Redesigning a nanobody against a bacterial cupin

The target is a bacterial cupin type-2 domain-containing protein: MPLVPTRRAGLAERRLITPEDSQHQNMVLIDADSGAEVELHPVSNSESFFILRGEVEVFGDGWSELLGPGDSCYFPPGMEHGARVPAGSAQFLIVFAPCGVSRAPEPPR

The starting nanobody is: QVQLVETGGGLVQPGGSLRLSCTASGFTFSLWSMTWYRQAPGKQRELVAVIGAVGGRTNYTDSVRGRFTISRDNTKNMVYLQMNSLKPEDTAVYYCNVSGGDSWGQGTQVTVSS

Backbone model:
Amino acid sequence: MPLVPTRRAGLAERRLITPEDSQHQNMVLIDADSGAEVELHPVSNSESFFILRGEVEVFGDGWSELLGPGDSCYFPPGMEHGARVPAGSAQFLIVFAPCGVSRAPEPPR
Amino acid sequence: QVQLVETGGGLVQPGGSLRLSCTASGFTFSLWSMTWYRQAPGKQRELVAVIGAVGGRTNYTDSVRGRFTISRDNTKNMVYLQMNSLKPEDTAVYYCNVSGGDSWGQGTQVTVSS
Repeated sequence: MPLVPTRRAGLAERRLITPEDSQHQNMVLIDADSGAEVELHPVSNSESFFILRGEVEVFGDGWSELLGPGDSCYFPPGMEHGARVPAGSAQFLIVFAPCGVSRAPEPPR
Repeated sequence: QVQLVETGGGLVQPGGSLRLSCTASGFTFSLWSMTWYRQAPGKQRELVAVIGAVGGRTNYTDSVRGRFTISRDNTKNMVYLQMNSLKPEDTAVYYCNVSGGDSWGQGTQVTVSS
């Protein structure tokens, strides 16, 4: 089950590396407003976050942590996780690997 | 069962200081980032400050940045809010929690009045 990017208020994405660019990974840039949140969800591929600006709280079952510029985290396949921007705005990268499983640009309608 | 107990509130003049404390139990405190919220009468609860689980990284809502300092002591399961240069606009009931937490303490009242 891929990460389904939500179009909830305050999240925007730009695809930087797509399946047409690489068969091994996708990369998206996320711009998030204060209070933006992606609820806990499982994914079938791995995900890595890298924070460029602001602070992002990442969380899973029984834990949470605050990440800021220069921080990263890694979620192996199947690991449920979510993220939110508690204050200010934030910008961060998400890398999905392997490519093709998540196809992040196909959110449900 | 998650329990959160806030203390340290009171009546203070503008420009004064208070230090709030929160004791947490019922979960593994050192694994969670912690947040102070506040709620003034008739308003929605708003985030004030957040601190990461290991205590290295913090953030603040703009209206308190530079005046308030969040800190934590993982050996005591406590989170603190040092509030300096208090203004009447800071008057509220203050609460601590994990983000997204459904269990709330009674809060501690902070009143800033001349």

Residues are numbered sequentially along each chain, without an antibody scheme. All structures and binding effects here are computed, and none is measured.

The site centres on the target's strand from W63 to L67, with acidic E55, E57 and D71, basic R84 and nonpolar P86 nearby. The binder's CDR1 loop hydrogen-bonds to that strand through L31 and S33. In CDR2, V50 rests against the target's L66 and P86, and R57 pairs with its D71. Each design changes the binder, starting from the running best.

What happens with V98→Q + S99→G + G100→R in CDR3? The design comes out ahead in the prediction and becomes the running best. Where glycine only grazed the target's R84, R100 forms a salt bridge with its E37 and lies against its F59. Position 99 trades a hydrogen bond to the target's E57 for a backbone bond to its R84, while 98 makes no lasting contact either way. Arginine plausibly suits this acidic, aromatic patch, though the three changes share the credit.

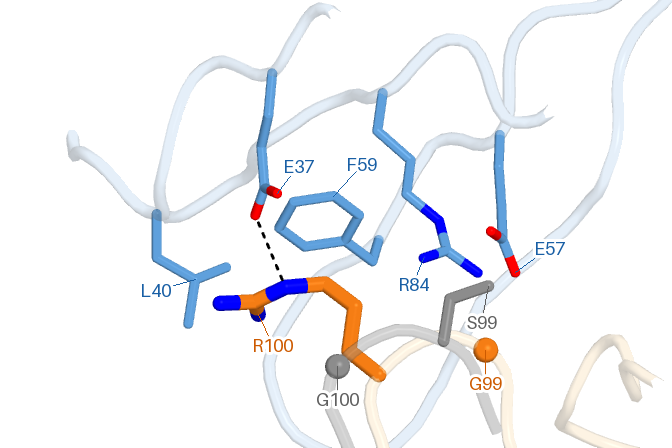
S99→G and G100→R near the target's E37, F59 and R84, with old side chains gray, new ones orange and target residues blue. Throughout, dashed lines are the polar contacts of just the one model drawn; a bond that most other predictions lack is treated as absent in the text.

How does G52→R + N59→Q in CDR2 fare? It falls far behind in the prediction, with no reliable pose. G52 sat just beside the target's E65 and L66, and N59 hydrogen-bonded to its E55 and A87. Arginine may not fit where glycine was, but the longer glutamine could also be responsible.

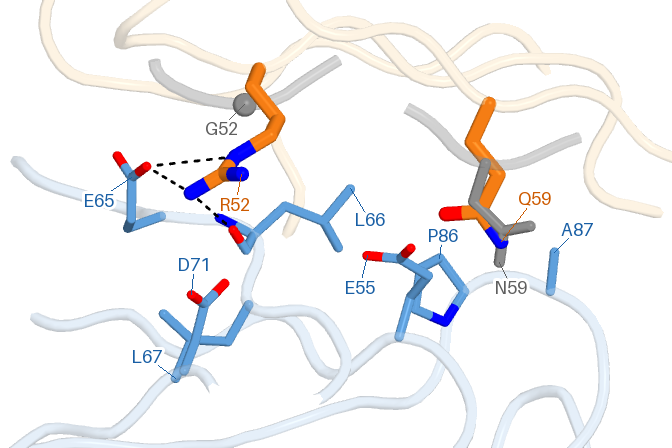
G52→R and N59→Q near the target's E55, E65, L66 and A87.

What about W32→L + G52→Y + G99→Y, one change in each loop? The prediction puts it far behind, and the binder cannot be placed with confidence. W32 had covered the target's G62, W63 and S64, and G99 had bonded to its R84. A smaller side chain at 32 may leave a gap, while rings replacing two glycines may crowd the interface.

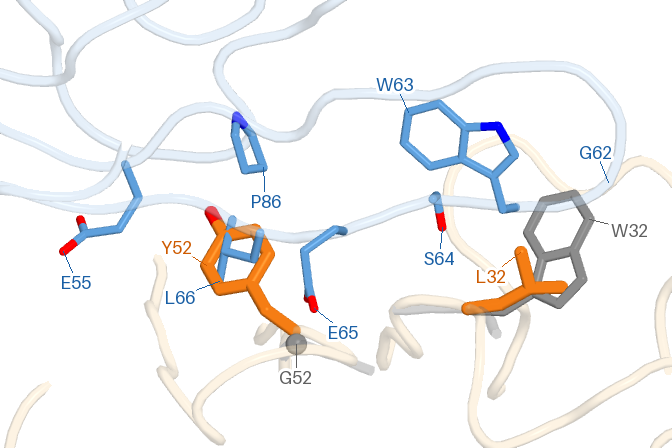
G52→Y and W32→L, laid onto the earlier pose, near the target's W63, S64 and L66.

Where does L31→M + S33→T + R57→S land? Far behind in the prediction, without a trustworthy pose. L31 and S33 had bonded to the target's S64, and R57 had stretched along its L66 to G68 to reach D71. Serine offers neither that reach nor the charge, a plausible cost, though the changes cannot be separated.

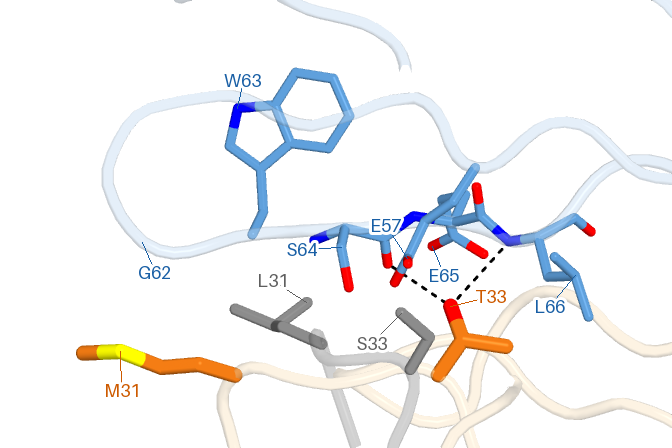
S33→T and L31→M near the target's E57, W63 and S64.

What does A53→G + N59→V do in CDR2? This pair comes out ahead in the prediction and is carried forward. Position 53 keeps its backbone bond to the target's E65. V59 gives up asparagine's hydrogen bonds and nestles against the target's E55, L66, P86 and A87, a largely nonpolar patch that may suit valine better. The binder's T35 also replaces G99 as a hydrogen-bond partner of the target's R84.

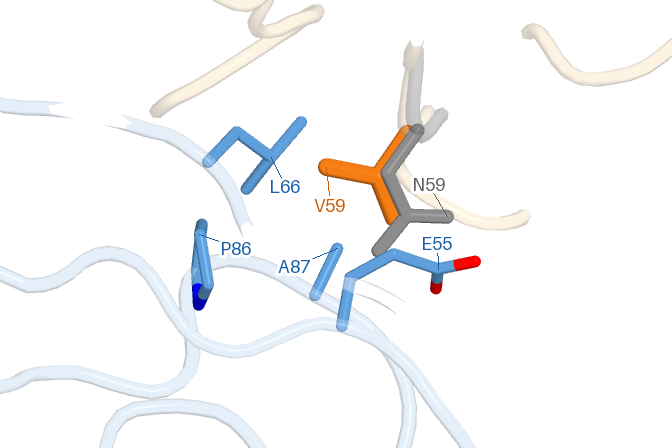
N59→V among the target's E55, L66, P86 and A87.

And V50→Y, also in CDR2? It ends far behind in the prediction, with no dependable pose. Valine fitted against the target's L66 and P86, and this lone change suggests that the space is too tight for a tyrosine ring.

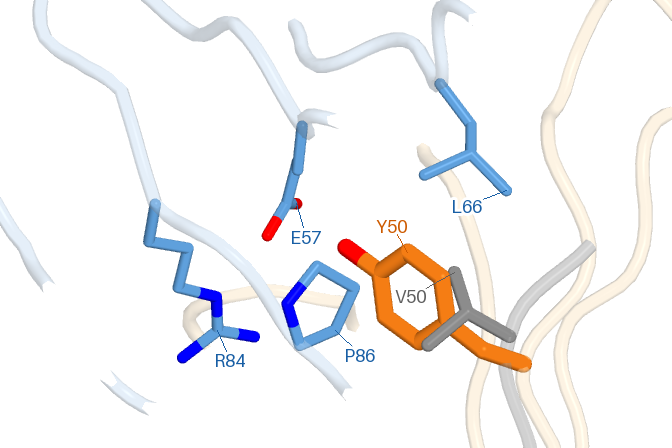
V50→Y beside the target's L66, R84 and P86.

What follows from R100→D in CDR3? The design comes out far behind in the prediction. Arginine's contacts with the target's E37 and F59 vanish, and the binder shifts, with D100 bonding to the target's S34 and P86. The binder's W32 also loses its hold on the target's G62. A short, negative side chain is probably a poor match for a patch lined with glutamates.

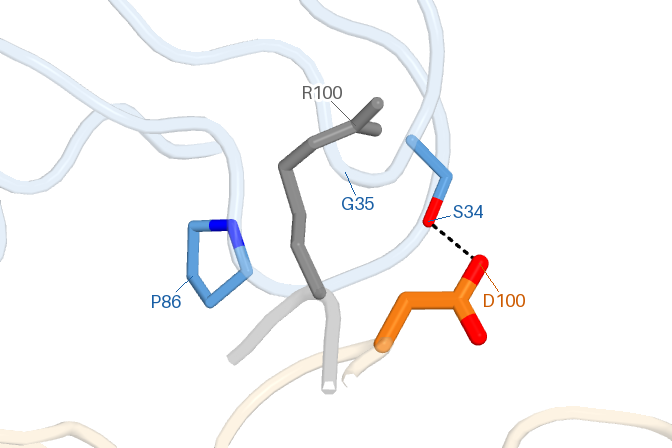
R100→D near the target's S34, G35 and P86, with the old binder laid onto the new pose.

How does S33→V + R100→S turn out? The prediction leaves it far behind. V33 still touches the target's strand but lacks the hydroxyl that bonded to its E57 and S64. S100 merely brushes the target's R84, and the binder's T35 loses its bond there. Polar anchors disappear in two loops at once, and either loss could matter.

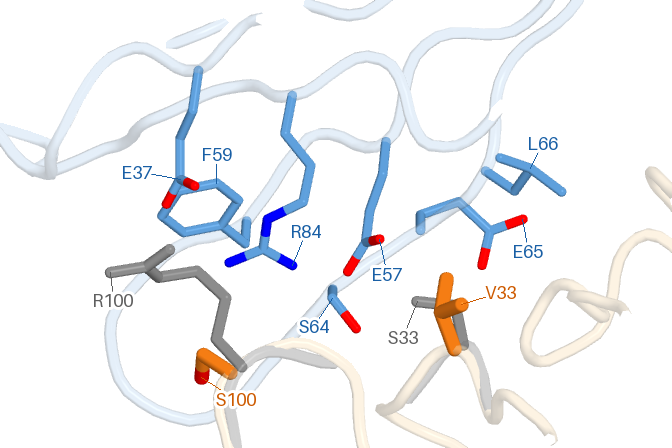
S33→V and R100→S near the target's E37, E57, F59 and S64.

What comes of V59→N + R100→G, which restores two starting residues? It comes out behind in the prediction. N59 regains a bond to the target's E55 but loses valine's contacts with its L66, P86 and A87. G100 cannot pair with the target's E37, and bonds through the backbone to its P86 as the binder shifts. These new bonds apparently do not repay the losses.

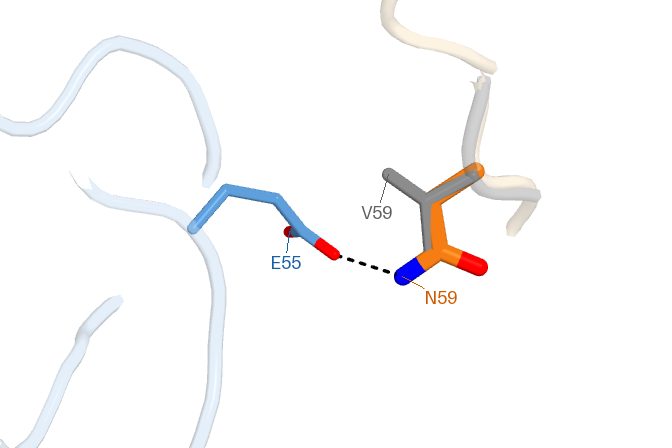
V59→N beside the target's E55, with the old binder laid onto the new pose.

How about L31→F + V50→T + R57→L? In the prediction it finishes far behind. The binder adopts another pose, with F31 leaving the target's S64 for its Y74 and P76. T50 hardly meets the target, and L57 has no lasting partner. Losing both the nonpolar fit at 50 and the salt bridge at 57 may have freed CDR2.

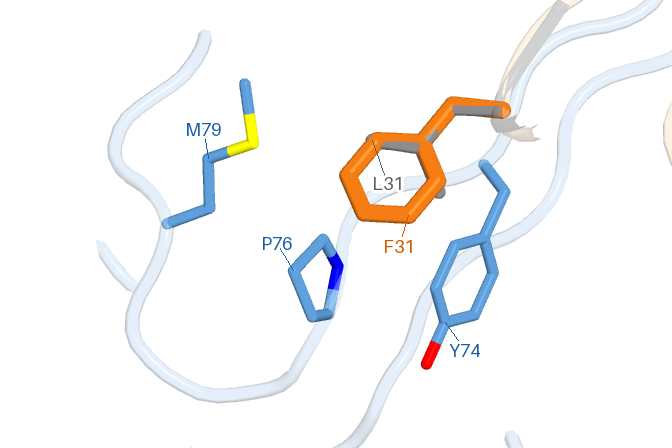
L31→F near the target's Y74, P76 and M79, with the old binder laid onto the new pose.

What is the effect of S33→Q in CDR1? It drops far behind in the prediction, and no convincing pose emerges. Serine bonded to the target's E57 and S64 while lying close against its strand. Glutamine can hydrogen-bond too, so its greater length is the likelier problem.

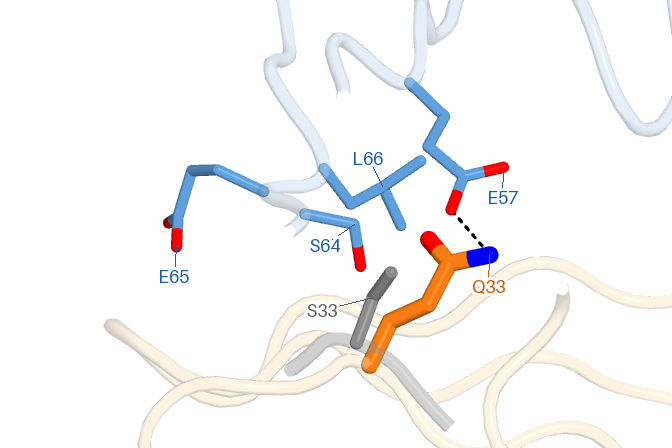
S33→Q near the target's E57, S64, E65 and L66.

And L31→R in the same loop? This design comes out ahead in the prediction and becomes the running best. R31 keeps the backbone bond to the target's S64 and adds contact with its W63, whose ring can suit arginine's long, flat-tipped side chain. The binder's R100 also gains a bond to the backbone of the target's V38, so some of the benefit may be indirect.

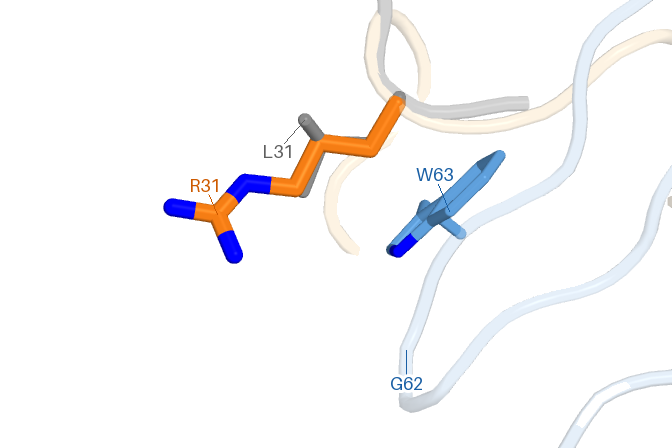
L31→R beside the target's G62 and W63.

How does V50→Y fare with R31 in place? Again it comes out far behind in the prediction, with no reliable pose. The repeat supports the inference that the target's L66 and P86 leave room for valine but not tyrosine.

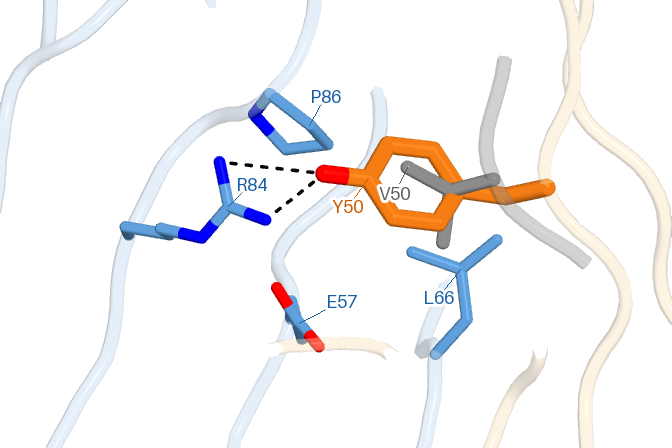
V50→Y near the target's E57, L66, R84 and P86.

What happens with S33→T + V59→N? The prediction places it behind. T33 keeps hydrogen bonds to the target's E57 and S64 but loses the backbone-to-backbone pairing with S64. N59 trades contact with the target's L66 and P86 for polar bonds, and the binder's T35 and R100 each lose a hydrogen bond. Either change could account for the setback.

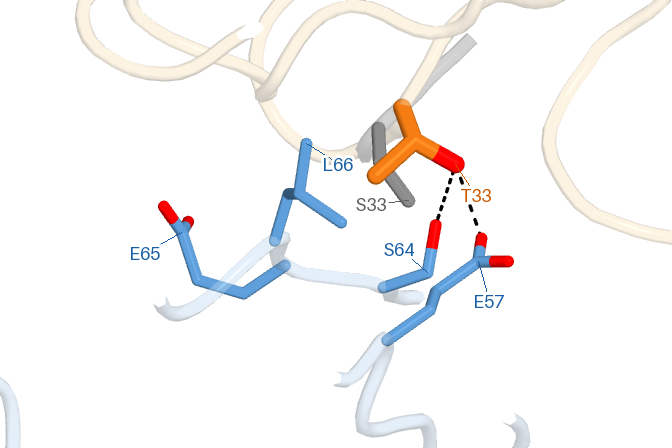
S33→T near the target's E57, S64, E65 and L66.

Where does G52→S + R57→Y in CDR2 end up? It comes out far behind in the prediction. S52, like glycine, only skims the target's E65 and L66. Y57 still lies against its L66 and G68, but offers D71 a neutral hydrogen bond in place of a salt bridge. The lost charge may matter, as may the glycine's backbone freedom; these modest contact differences do not fully explain so large a drop.

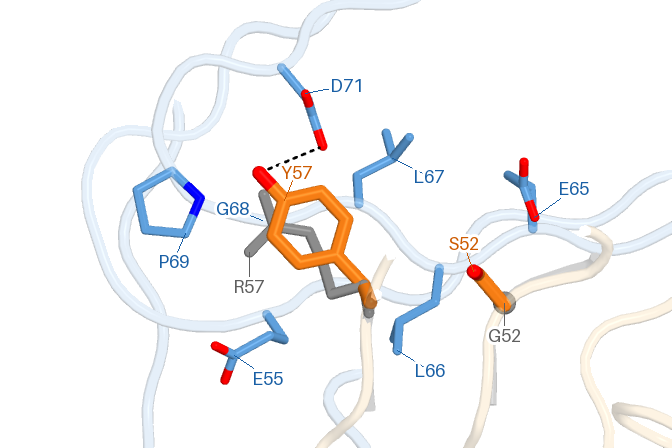
R57→Y and G52→S near the target's E65, L66, G68 and D71.

What does W32→F + V54→F + R100→G bring? It lands behind in the prediction. F32 still touches the target's G62 and W63 but loses tryptophan's hydrogen bond to G62 and its contact with S64. F54 finds no steady partner where valine grazed the target's E65. G100 gives up arginine's hold on the target's V38 and E39 and most of it on F59, which a new bond from the binder's G99 to the target's S64 apparently cannot offset.

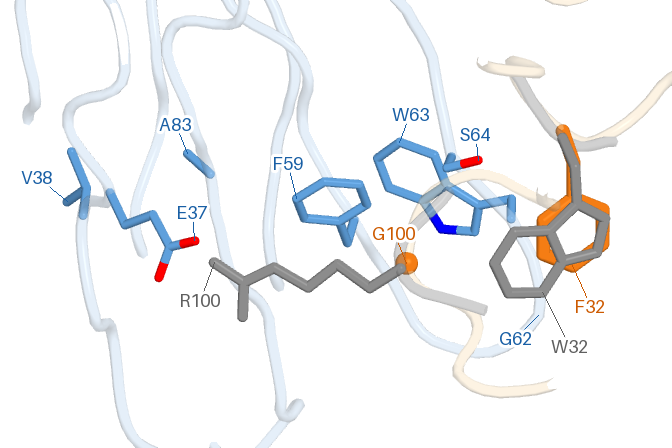
W32→F and R100→G near the target's V38, F59, G62 and W63.

What about R31→L + V59→N + R100→S? This design comes out far behind in the prediction. The binder shifts: L31 still meets the target's W63, but W32 leaves it for the target's R84. N59 touches only the target's E55, and S100 bonds to its G35 and P86 instead of V38. Three earlier substitutions are lost together, so none can be blamed alone.

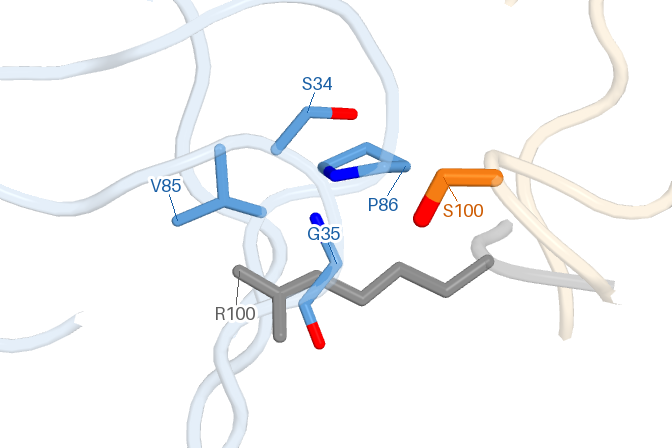
R100→S near the target's S34, G35 and P86, with the old binder laid onto the new pose.

The best design overall carries L31→R + A53→G + N59→V + V98→Q + S99→G + G100→R. It comes out far ahead of the start in the prediction, with a confidently modelled interface.

Its sequence is: QVQLVETGGGLVQPGGSLRLSCTASGFTFSRWSMTWYRQAPGKQRELVAVIGGVGGRTVYTDSVRGRFTISRDNTKNMVYLQMNSLKPEDTAVYYCNQGRGDSWGQGTQVTVSS

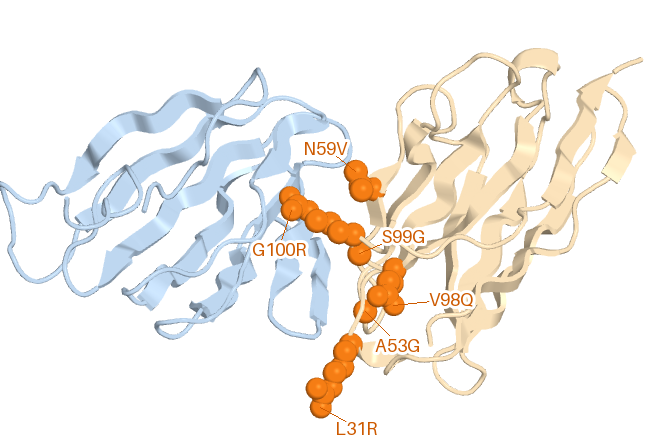
The whole final complex, with the target pale blue, the binder pale orange and side chains that differ from the start as orange spheres.

What does this target want from a binder? The predictions favor a CDR1 lying close along the target's strand, with arginine at 31 against its W63, tryptophan at 32 over its G62 to S64, and a small serine at 33 bonding to its E57 and S64. They favor compact, nonpolar valines at binder positions 50 and 59 against the target's L66 and P86, and long, positive arginines at 57, facing the target's D71, and at 100, beside its V38, E39 and F59. The binder's T35 and Y37 supply hydrogen bonds to the target's R84.

The clearest things to avoid, each tested alone, are tyrosine at 50, glutamine at 33 and aspartate at 100. Designs replacing the binder's W32, G52 or R57 also all fall behind in the prediction, but always alongside other changes, so the case for keeping those is less direct.